# Designing a minibinder for a SlyX homolog

Our target is the protein SlyX homolog from unclassified Planctomycetaceae.

Target sequence: MENERLVGLETKLAFQEQISDQLSDVLRDQQSQLDTLKQSLSRLTARLGQFEKTGASDPLPDEKPPHY

Starting binder: PPPPDSPEGQLWQFHLAVARIFFATVRFLVGIGRAVIPYYDEADRRRFERALSRLEDEAAGLMGSDLPPSDIVPALKRLIDDVFQVLDEIADA

In silico complex, binder last:
């Protein structure tokens, strides 16, 4: 009788621990994604700067660059 | 879906929330790529747009599928990595 209630609480606790562990994994994944995003943005910004140095293209995506 | 007040329903809702976050991440990263590729020549623009659109469409297909969210989450995580790889290719072109 009390054993069934105790088993029920232990089962619910184990399940909450599983969710907590999975949340920790998701947070780790998001931190990794943010770190990768910083690296990608730095590289893309540098590449865009190369386009500006050459003067080859208008940086505005929807405007047709005037070419003389 | 399991009943929302059951342990199975709570886990289902948790994975659904994560799937929505990862789907938004895919769309955000694809958007970054789309903002950059107009500076490239026509051949590179077409191949990168095709690659980005394929990944976004795959992610949207996962969100619209009948797969459980617990299966959708790891698939979206792999798509996020794939979008980062395309962004690396764009930066290298």
């Amino acid at each position: 009788m009390e054993n069934e209630r105790l088993v029920g609480l232990e089962t619910k606790l184990a399940f909450q621990e599983q969710i907590s562990d999975q949340l920790s994994d998701v947070l780790r994944d998001q931190q990794s994604q943010l770190d990768t995003l910083k690296q990608s943005l730095s590289r893309l910004t540098a590449r865009l700067g190369q386009f500006e140095k050459t003067g080859a293209s208008d940086p505005l995506p929807d405007e047709k660059p005037p070419h003389y | 879906p399991p009943p929302p007040d059951s342990p199975e329903g709570q886990l289902w809702q948790f994975h659904l929330a994560v799937a929505r976050i990862f789907f938004a991440t895919v769309r955000f990263l694809v958007g970054i790529g789309r903002a950059v590729i107009p500076y490239y020549d026509e051949a590179d623009r077409r191949r990168f747009e095709r690659a980005l659109s394929r990944l976004e469409d795959e992610a949207a297909g996962l969100m619209g599928s009948d797969l459980p969210p617990s299966d959708i989450v790891p698939a979206l995580k792999r798509l996020i990595d794939d979008v980062f790889q395309v962004l690396d290719e764009i930066a290298d072109a």

Every structure and every change in binding we discuss is a computer prediction, with nothing measured in the lab.

## 1. H15M, V18I and K77D

We begin with the starting design as the current lead. Its H15 hydrogen-bonds to target Q22, V18 rests against target V26, and K77 forms a salt bridge with target D29.

The short version for H15M, V18I and K77D: much worse predicted binding. The variant cannot be placed reliably on the target, so we drop it. Methionine cannot replace histidine's hydrogen bond, and aspartate would face a like charge; either could contribute.

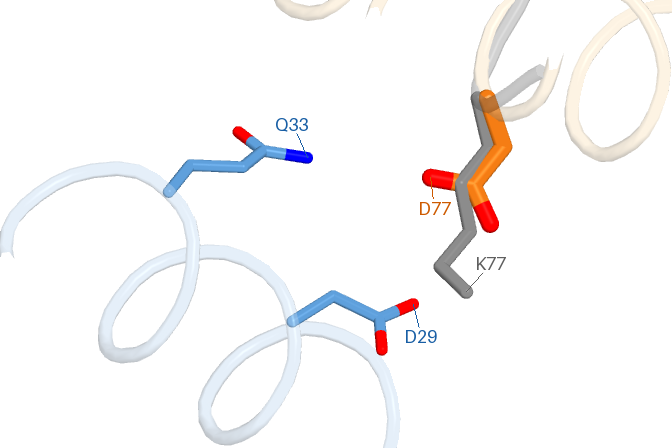
K77D near target D29 and Q33, laid onto the earlier pose, with the old side chain gray, the new one orange and target residues blue. In every panel, a dashed line is a polar contact in that particular model; a bond that most other predictions lack is treated as absent in the text.

## 2. Y39K, F84Y and D92E

Binder Y39 lies against target L48, F51, D58 and P59. F84 covers target Q33, T36 and L37, while D92 pairs with target R43.

Should these changes be made, recognition of the target is predicted to deteriorate. Binder Y84 gains a hydrogen bond to target Q33 and reaches S40, but K39 keeps only target L48 and F51. The binder also loses its salt bridge at 92 and its I80 contact. The gains apparently fall short of the losses, and we keep the starting design.

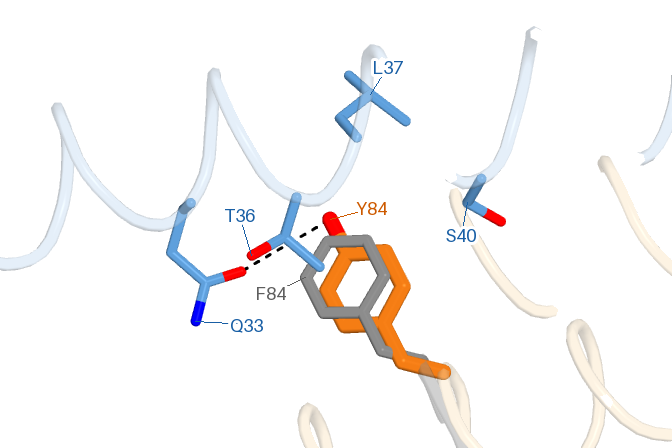
F84Y beside target Q33, T36, L37 and S40.

## 3. A51K and L76V

Now we turn to the binder's second and third helices, where neither A51 nor L76 has a lasting contact with the target.

Within the binder, the A51K and L76V changes increase its predicted affinity for the target. This variant becomes the current lead. Both new residues stay off the interface, although binder L11 now meets target I19. The contacts don't really explain the gain; perhaps the binder's helices settle differently.

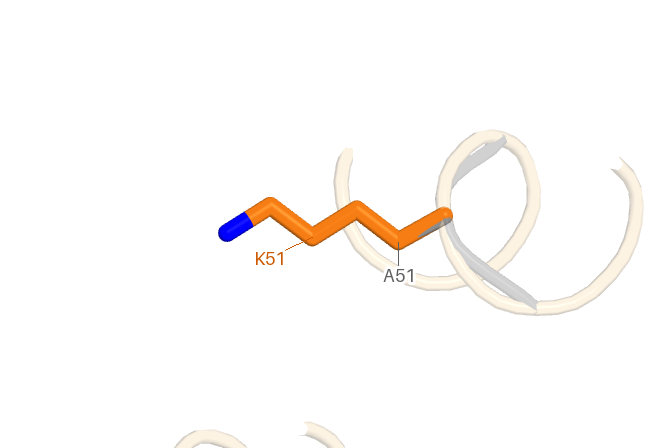
A51K, with the old binder laid onto the new pose and no target residue near enough to draw.

## 4. P7L and Y40L

Binder P7, on the first helix, touches target F15. Y40, in the loop after that helix, touches target F51.

The short version for P7L and Y40L: binding is predicted to be much weaker, so neither is kept. Each leucine retains the old partner, but binder L11 leaves target I19. Proline's rigidity or tyrosine's broad ring may matter here, though we cannot separate them.

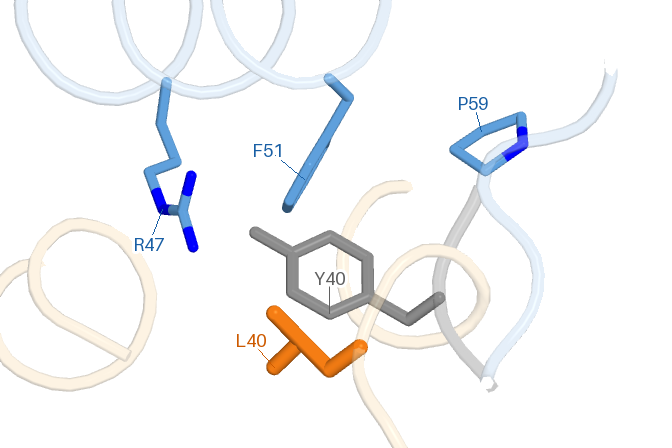
Y40L near target R47, F51 and P59.

## 5. P38R and A43R

In the current lead, binder P38 and A43 both lack a consistent partner on the target.

Should both become arginine, recognition of the target is expected to deteriorate sharply. Neither arginine finds a partner, and binder F28 loses target L37. With so little direct evidence, we can only suspect the added charge or a shift around the binder's loop. We leave both behind.

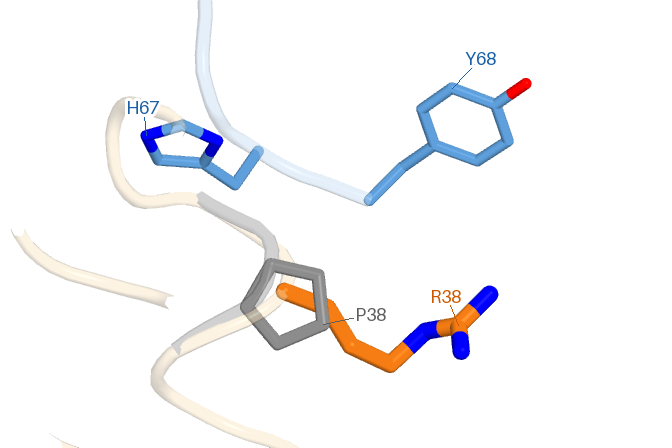
P38R near target H67 and Y68, with the old binder laid onto the new pose.

## 6. V18K and Y39Q

Here we have two hydrophobic contacts: binder V18 against target V26, and binder Y39 against target L48 and F51.

Within the binder, the V18K and Y39Q changes greatly decrease its predicted affinity for the target. No dependable bound structure emerges, and the current lead stands. Charged and polar side chains are probably poor cover for these greasy patches.

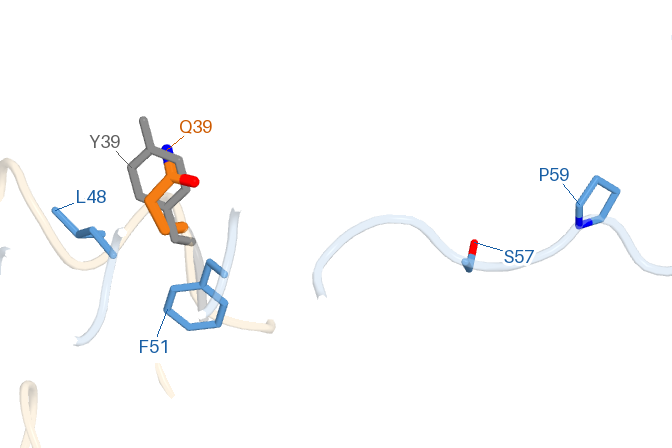
Y39Q near target L48, F51, S57 and P59.

## 7. Y39E, D41W and A91G

Again we start from binder Y39 on target L48 and F51. Nearby, binder D41 grazes target L60, P61 and K64, while A91 nestles against target R43 and L44.

The short version for Y39E, D41W and A91G: far worse computed binding. The model cannot settle on a complex, and we discard the variant. Glutamate brings charge to a hydrophobic patch, tryptophan adds bulk and glycine can loosen a helix, so there are several suspects.

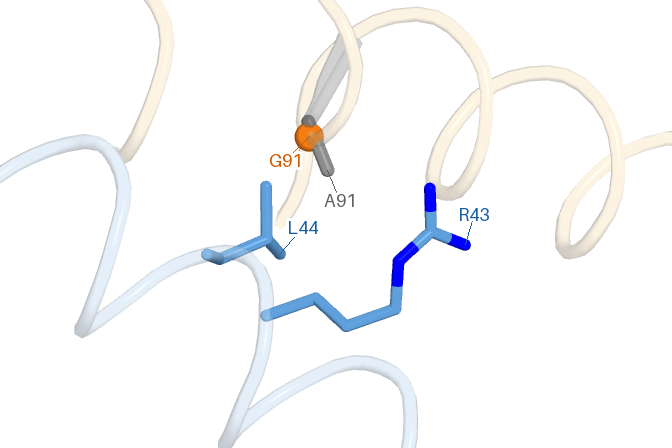
A91G beside target R43 and L44, laid onto the earlier pose.

## 8. P7F, H15N and Y40N

Binder P7 contacts target F15, binder H15 hydrogen-bonds to target Q22, and binder Y40 leans on target F51.

Should these changes be made, predicted recognition of the target will deteriorate severely. The binder's placement becomes uncertain, and none is kept. Plausibly, disturbing both ends of the long first helix together costs too much.

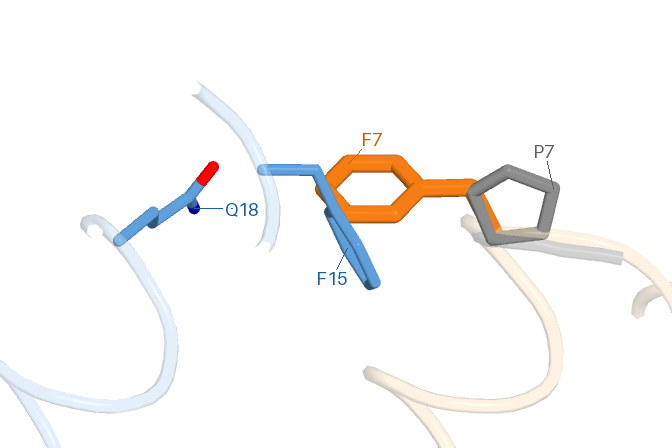
P7F near target F15 and Q18, laid onto the earlier pose.

## 9. I21S, Y39F and D41P

Binder I21 only brushes target Q30. Y39 sits on target L48 and F51, and D41 skims the target's tail at L60, P61 and K64.

Within the binder, I21S, Y39F and D41P increase its computed affinity for the target, and all three pass into the current lead. S21 hydrogen-bonds to target Q30, F39 keeps both partners, and P41 meets target S57. Binder F22 now reaches target V26 and Q30, though binder L11 leaves target I19. A small polar residue may suit the glutamine, and proline may steady the loop, but the credit belongs to the set.

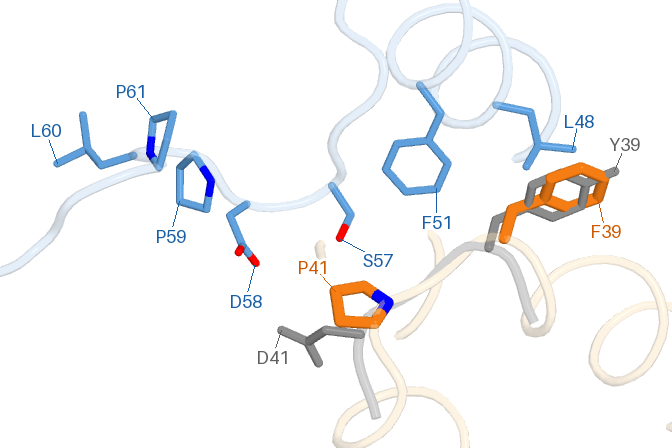
Y39F and D41P near target L48, F51 and the stretch from S57 to P61.

## 10. P7E, S21T and F39Y

Binder P7 still touches target F15, S21 has its hydrogen bond to target Q30, and F39 covers target L48 and F51.

The short version for P7E, S21T and F39Y: no real change in predicted binding. We stay with the current lead. E7 and Y39 keep the same partners, while T21 only grazes target Q30 and binder F22 loses it. So the serine's hydrogen bond seems dispensable, at least in this combination.

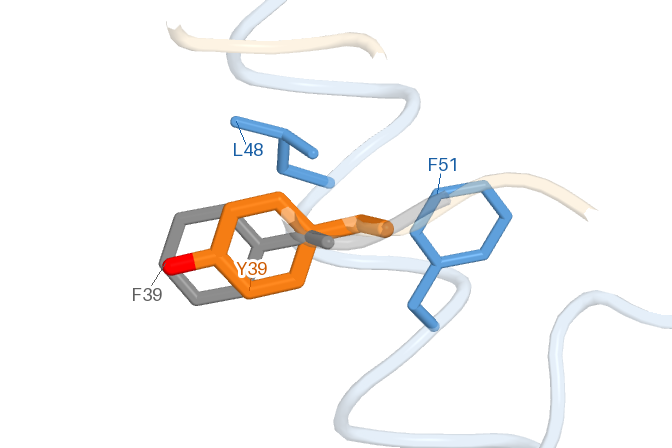
F39Y beside target L48 and F51.

## 11. F39L and A91I

The ring of binder F39 spans target L48 and F51, and the small A91 fits against target R43 and L44.

Should F39L and A91I be made, recognition of the target is predicted to deteriorate greatly. I91 adds target S40 and a backbone hydrogen bond to R47. But binder L39 and V36 both lose target L48, binder I32 loses target L41, and binder F22 loses target Q30. Leucine may cover too little, or isoleucine may wedge the helices apart. We keep neither.

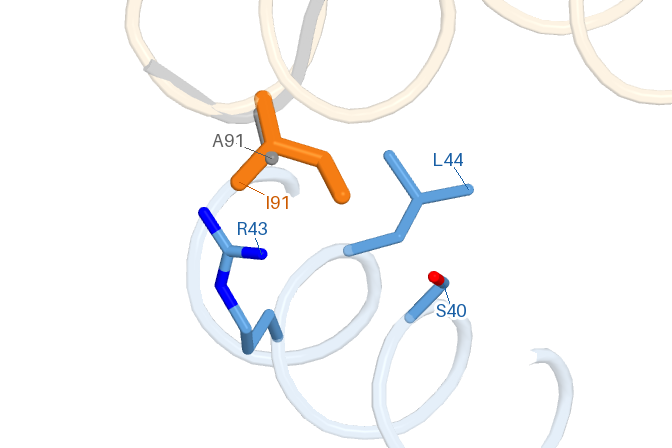
A91I beside target S40, R43 and L44.

## 12. W12Y, F39Y and P41D

Binder W12 has no regular target partner. F39 contacts target L48 and F51, and P41 contacts target S57.

Within the binder, these changes do not appreciably alter its predicted affinity, so the current lead remains. Y12 and D41 sit clear of the target, while Y39 holds both partners and picks up target S57. Either ring seems to serve at 39, and proline at 41 looks optional.

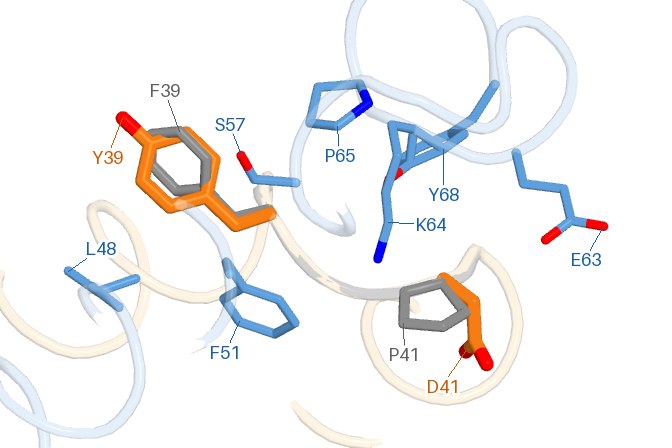
F39Y and P41D near target L48, F51, S57 and tail residues including K64, with the old binder laid onto the new pose.

## 13. F22H, T25L and I80H

Let's move to the middle of the interface. Binder F22 lies against target V26 and Q30, while T25 brushes target Q33 and I80 presses against it.

The short version for F22H, T25L and I80H: much worse modelled binding, and we move on without them. H22 gives up its partners and just reaches target Q33. L25 and H80 both contact that glutamine, while binder F84 loses it. Crowding around target Q33 is one possible explanation.

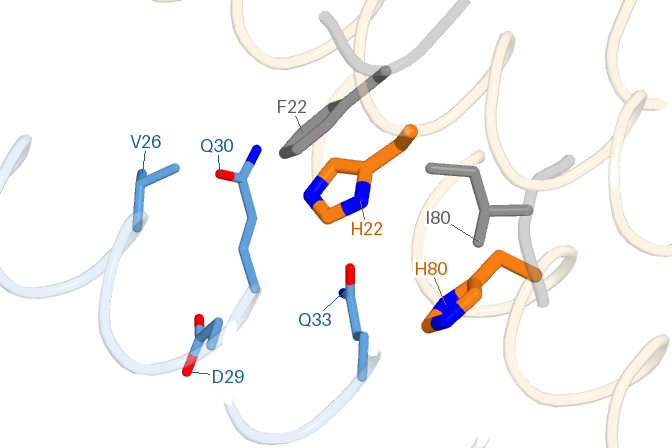
F22H and I80H near target V26, D29, Q30 and Q33.

## 14. F14Y and D92K

Binder F14 rests against target Q22 and L23, and binder D92 makes a salt bridge with target R43.

Should F14Y and D92K be made, we expect recognition of the target to deteriorate markedly. Y14 keeps its partners and hydrogen-bonds to the backbone of target Q22. Yet the binder loses its H15 hydrogen bond, its F22 contact with target Q30, and the salt bridges at 77 and 92. The hydroxyl may shift the fit, and lysine may repel target R43. Neither is kept.

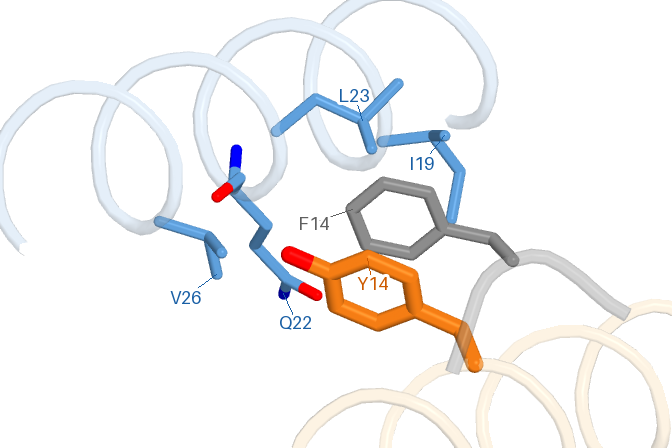
F14Y beside target I19, Q22, L23 and V26.

## 15. L11H and F22H

In the current lead, binder L11 touches target F15, and binder F22 touches target V26 and Q30.

Within the binder, L11H and F22H leave its modelled affinity essentially unaltered, and we keep the current lead. H11 stays on target F15, H22 merely grazes target Q33, and binder H15 loses its hydrogen bond. Those lost contacts seem expendable here, which points toward T25L or I80H as the trouble in variant 13.

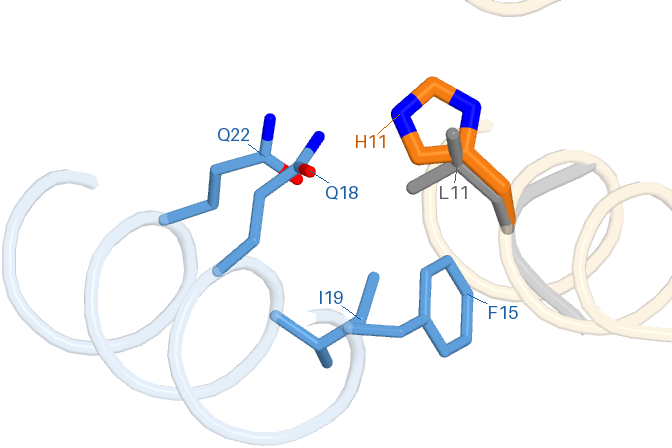
L11H near target F15, Q18, I19 and Q22, with the old binder laid onto the new pose.

## 16. F14Y, F22N and L87V

Binder F14 meets target Q22 and L23, F22 meets target V26 and Q30, and L87 lightly touches target L44.

The short version for F14Y, F22N and L87V: binding is predicted to be far weaker, so all are dropped. Y14 again bonds to the backbone of target Q22, and V87 sits closer against target L44. However, N22 disengages, binder H15 loses its hydrogen bond, and binder F39 leaves target F51. F14Y now appears in two large predicted losses, which is suggestive without isolating it.

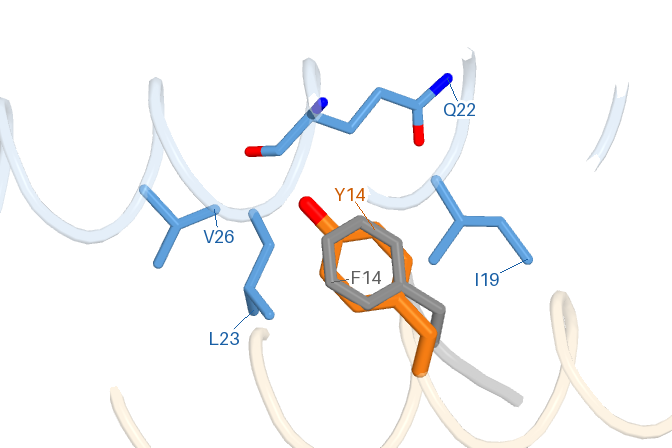
F14Y among target I19, Q22, L23 and V26.

## 17. L11M, I80P and A91P

Binder L11 contacts target F15. On the binder's third helix, I80 contacts target Q33, and A91 contacts target R43 and L44.

Should these changes be made, computed recognition of the target will deteriorate drastically. We get no trustworthy complex and keep the current lead. Proline lacks the backbone hydrogen a helix needs, so the two prolines probably distort this binding helix.

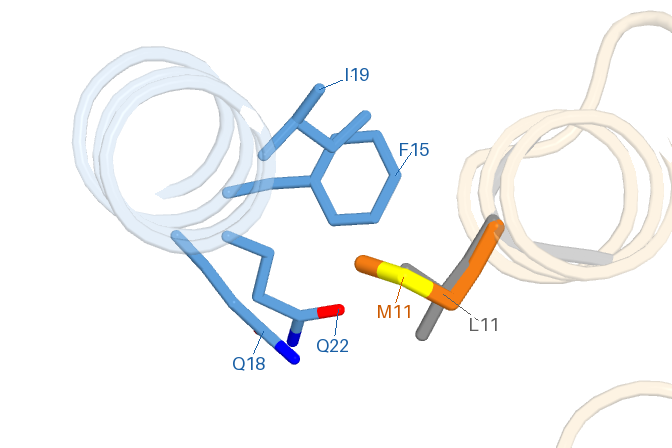
L11M near target F15, Q18, I19 and Q22, laid onto the earlier pose.

## 18. F22K, P38R and Y40L

Binder F22 covers target V26 and Q30, P38 has no settled partner, and Y40 lies against target F51.

Within the binder, F22K, P38R and Y40L sharply decrease its predicted affinity, and we discard them. K22 forms a salt bridge with target D29, R38 remains unpaired, and L40 keeps target F51. Meanwhile binder F84 loses target Q33, and A91 loses target L44. P38R and Y40L each featured in an earlier large loss, so either may outweigh the new salt bridge.

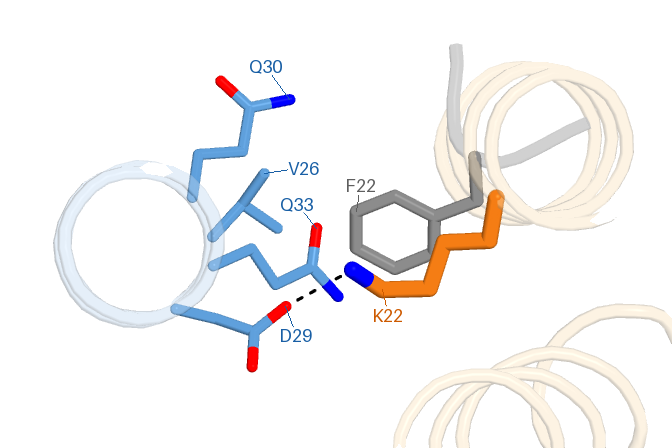
F22K near target V26, D29, Q30 and Q33.

## 19. F22V, I32F and L87V

Binder F22 touches target V26 and Q30, I32 fits against target L41, and L87 skims target L44.

The short version for F22V, I32F and L87V: much worse predicted binding. The model finds no convincing placement, and the current lead holds. All three remain hydrophobic, so shape may be the problem, perhaps a ring too bulky for position 32.

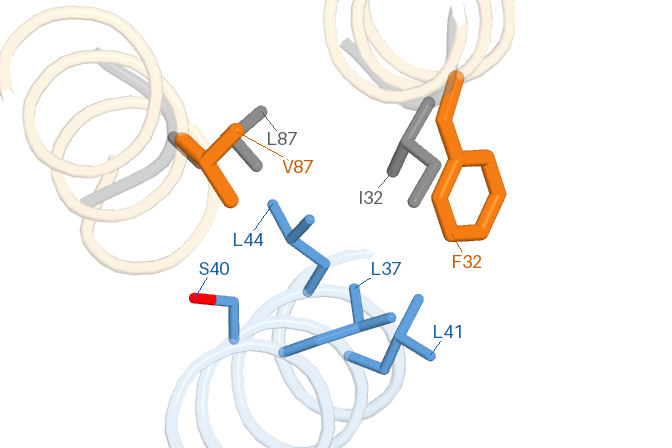
I32F and L87V near target L37, S40, L41 and L44, laid onto the earlier pose.

## What this target wants

Our best design is variant 9, carrying I21S, Y39F, D41P, A51K and L76V. It is predicted to bind far better than the starting design, with a confidently modelled interface.

Final binder: PPPPDSPEGQLWQFHLAVARSFFATVRFLVGIGRAVIPFYPEADRRRFERKLSRLEDEAAGLMGSDLPPSDIVPAVKRLIDDVFQVLDEIADA

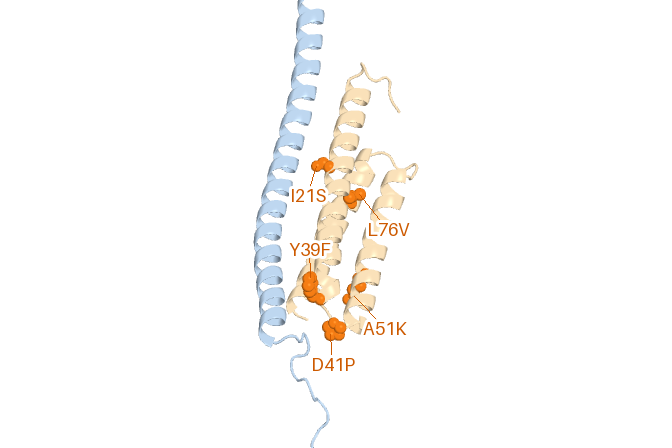
The final complex, with the target pale blue, the binder pale orange and side chains that differ from the start as orange spheres.

The predictions favor a long hydrophobic stripe along the target's helix. On the binder, F14 and V18 cover target L23 and V26, and F28, I32 and V36 follow target L37, L41, L44 and L48. Position 39 favors an aromatic ring, phenylalanine or tyrosine, over target L48 and F51, with binder Y40 alongside.

On the binder's third helix, they favor I80 and F84 against target Q33, with I90 and a small A91 against target L44. Complementary charges flank this packing: binder K77 for target D29, and binder D88 and D92 for target R43. Binder positions 7, 11, 21, 22 and 41 tolerate some substitutions.

Because the changes came in groups, the cautions are inferences. The predictions argue against charged or polar replacements at binder 18 and 39, reversed charges at 77 and 92, and prolines within the third helix. They also cast doubt on tyrosine at 14, arginine at 38, leucine at 40 and extra bulk at 32 or 91. Above all, they favor preserving the fit along the whole helix over gaining an isolated hydrogen bond or salt bridge.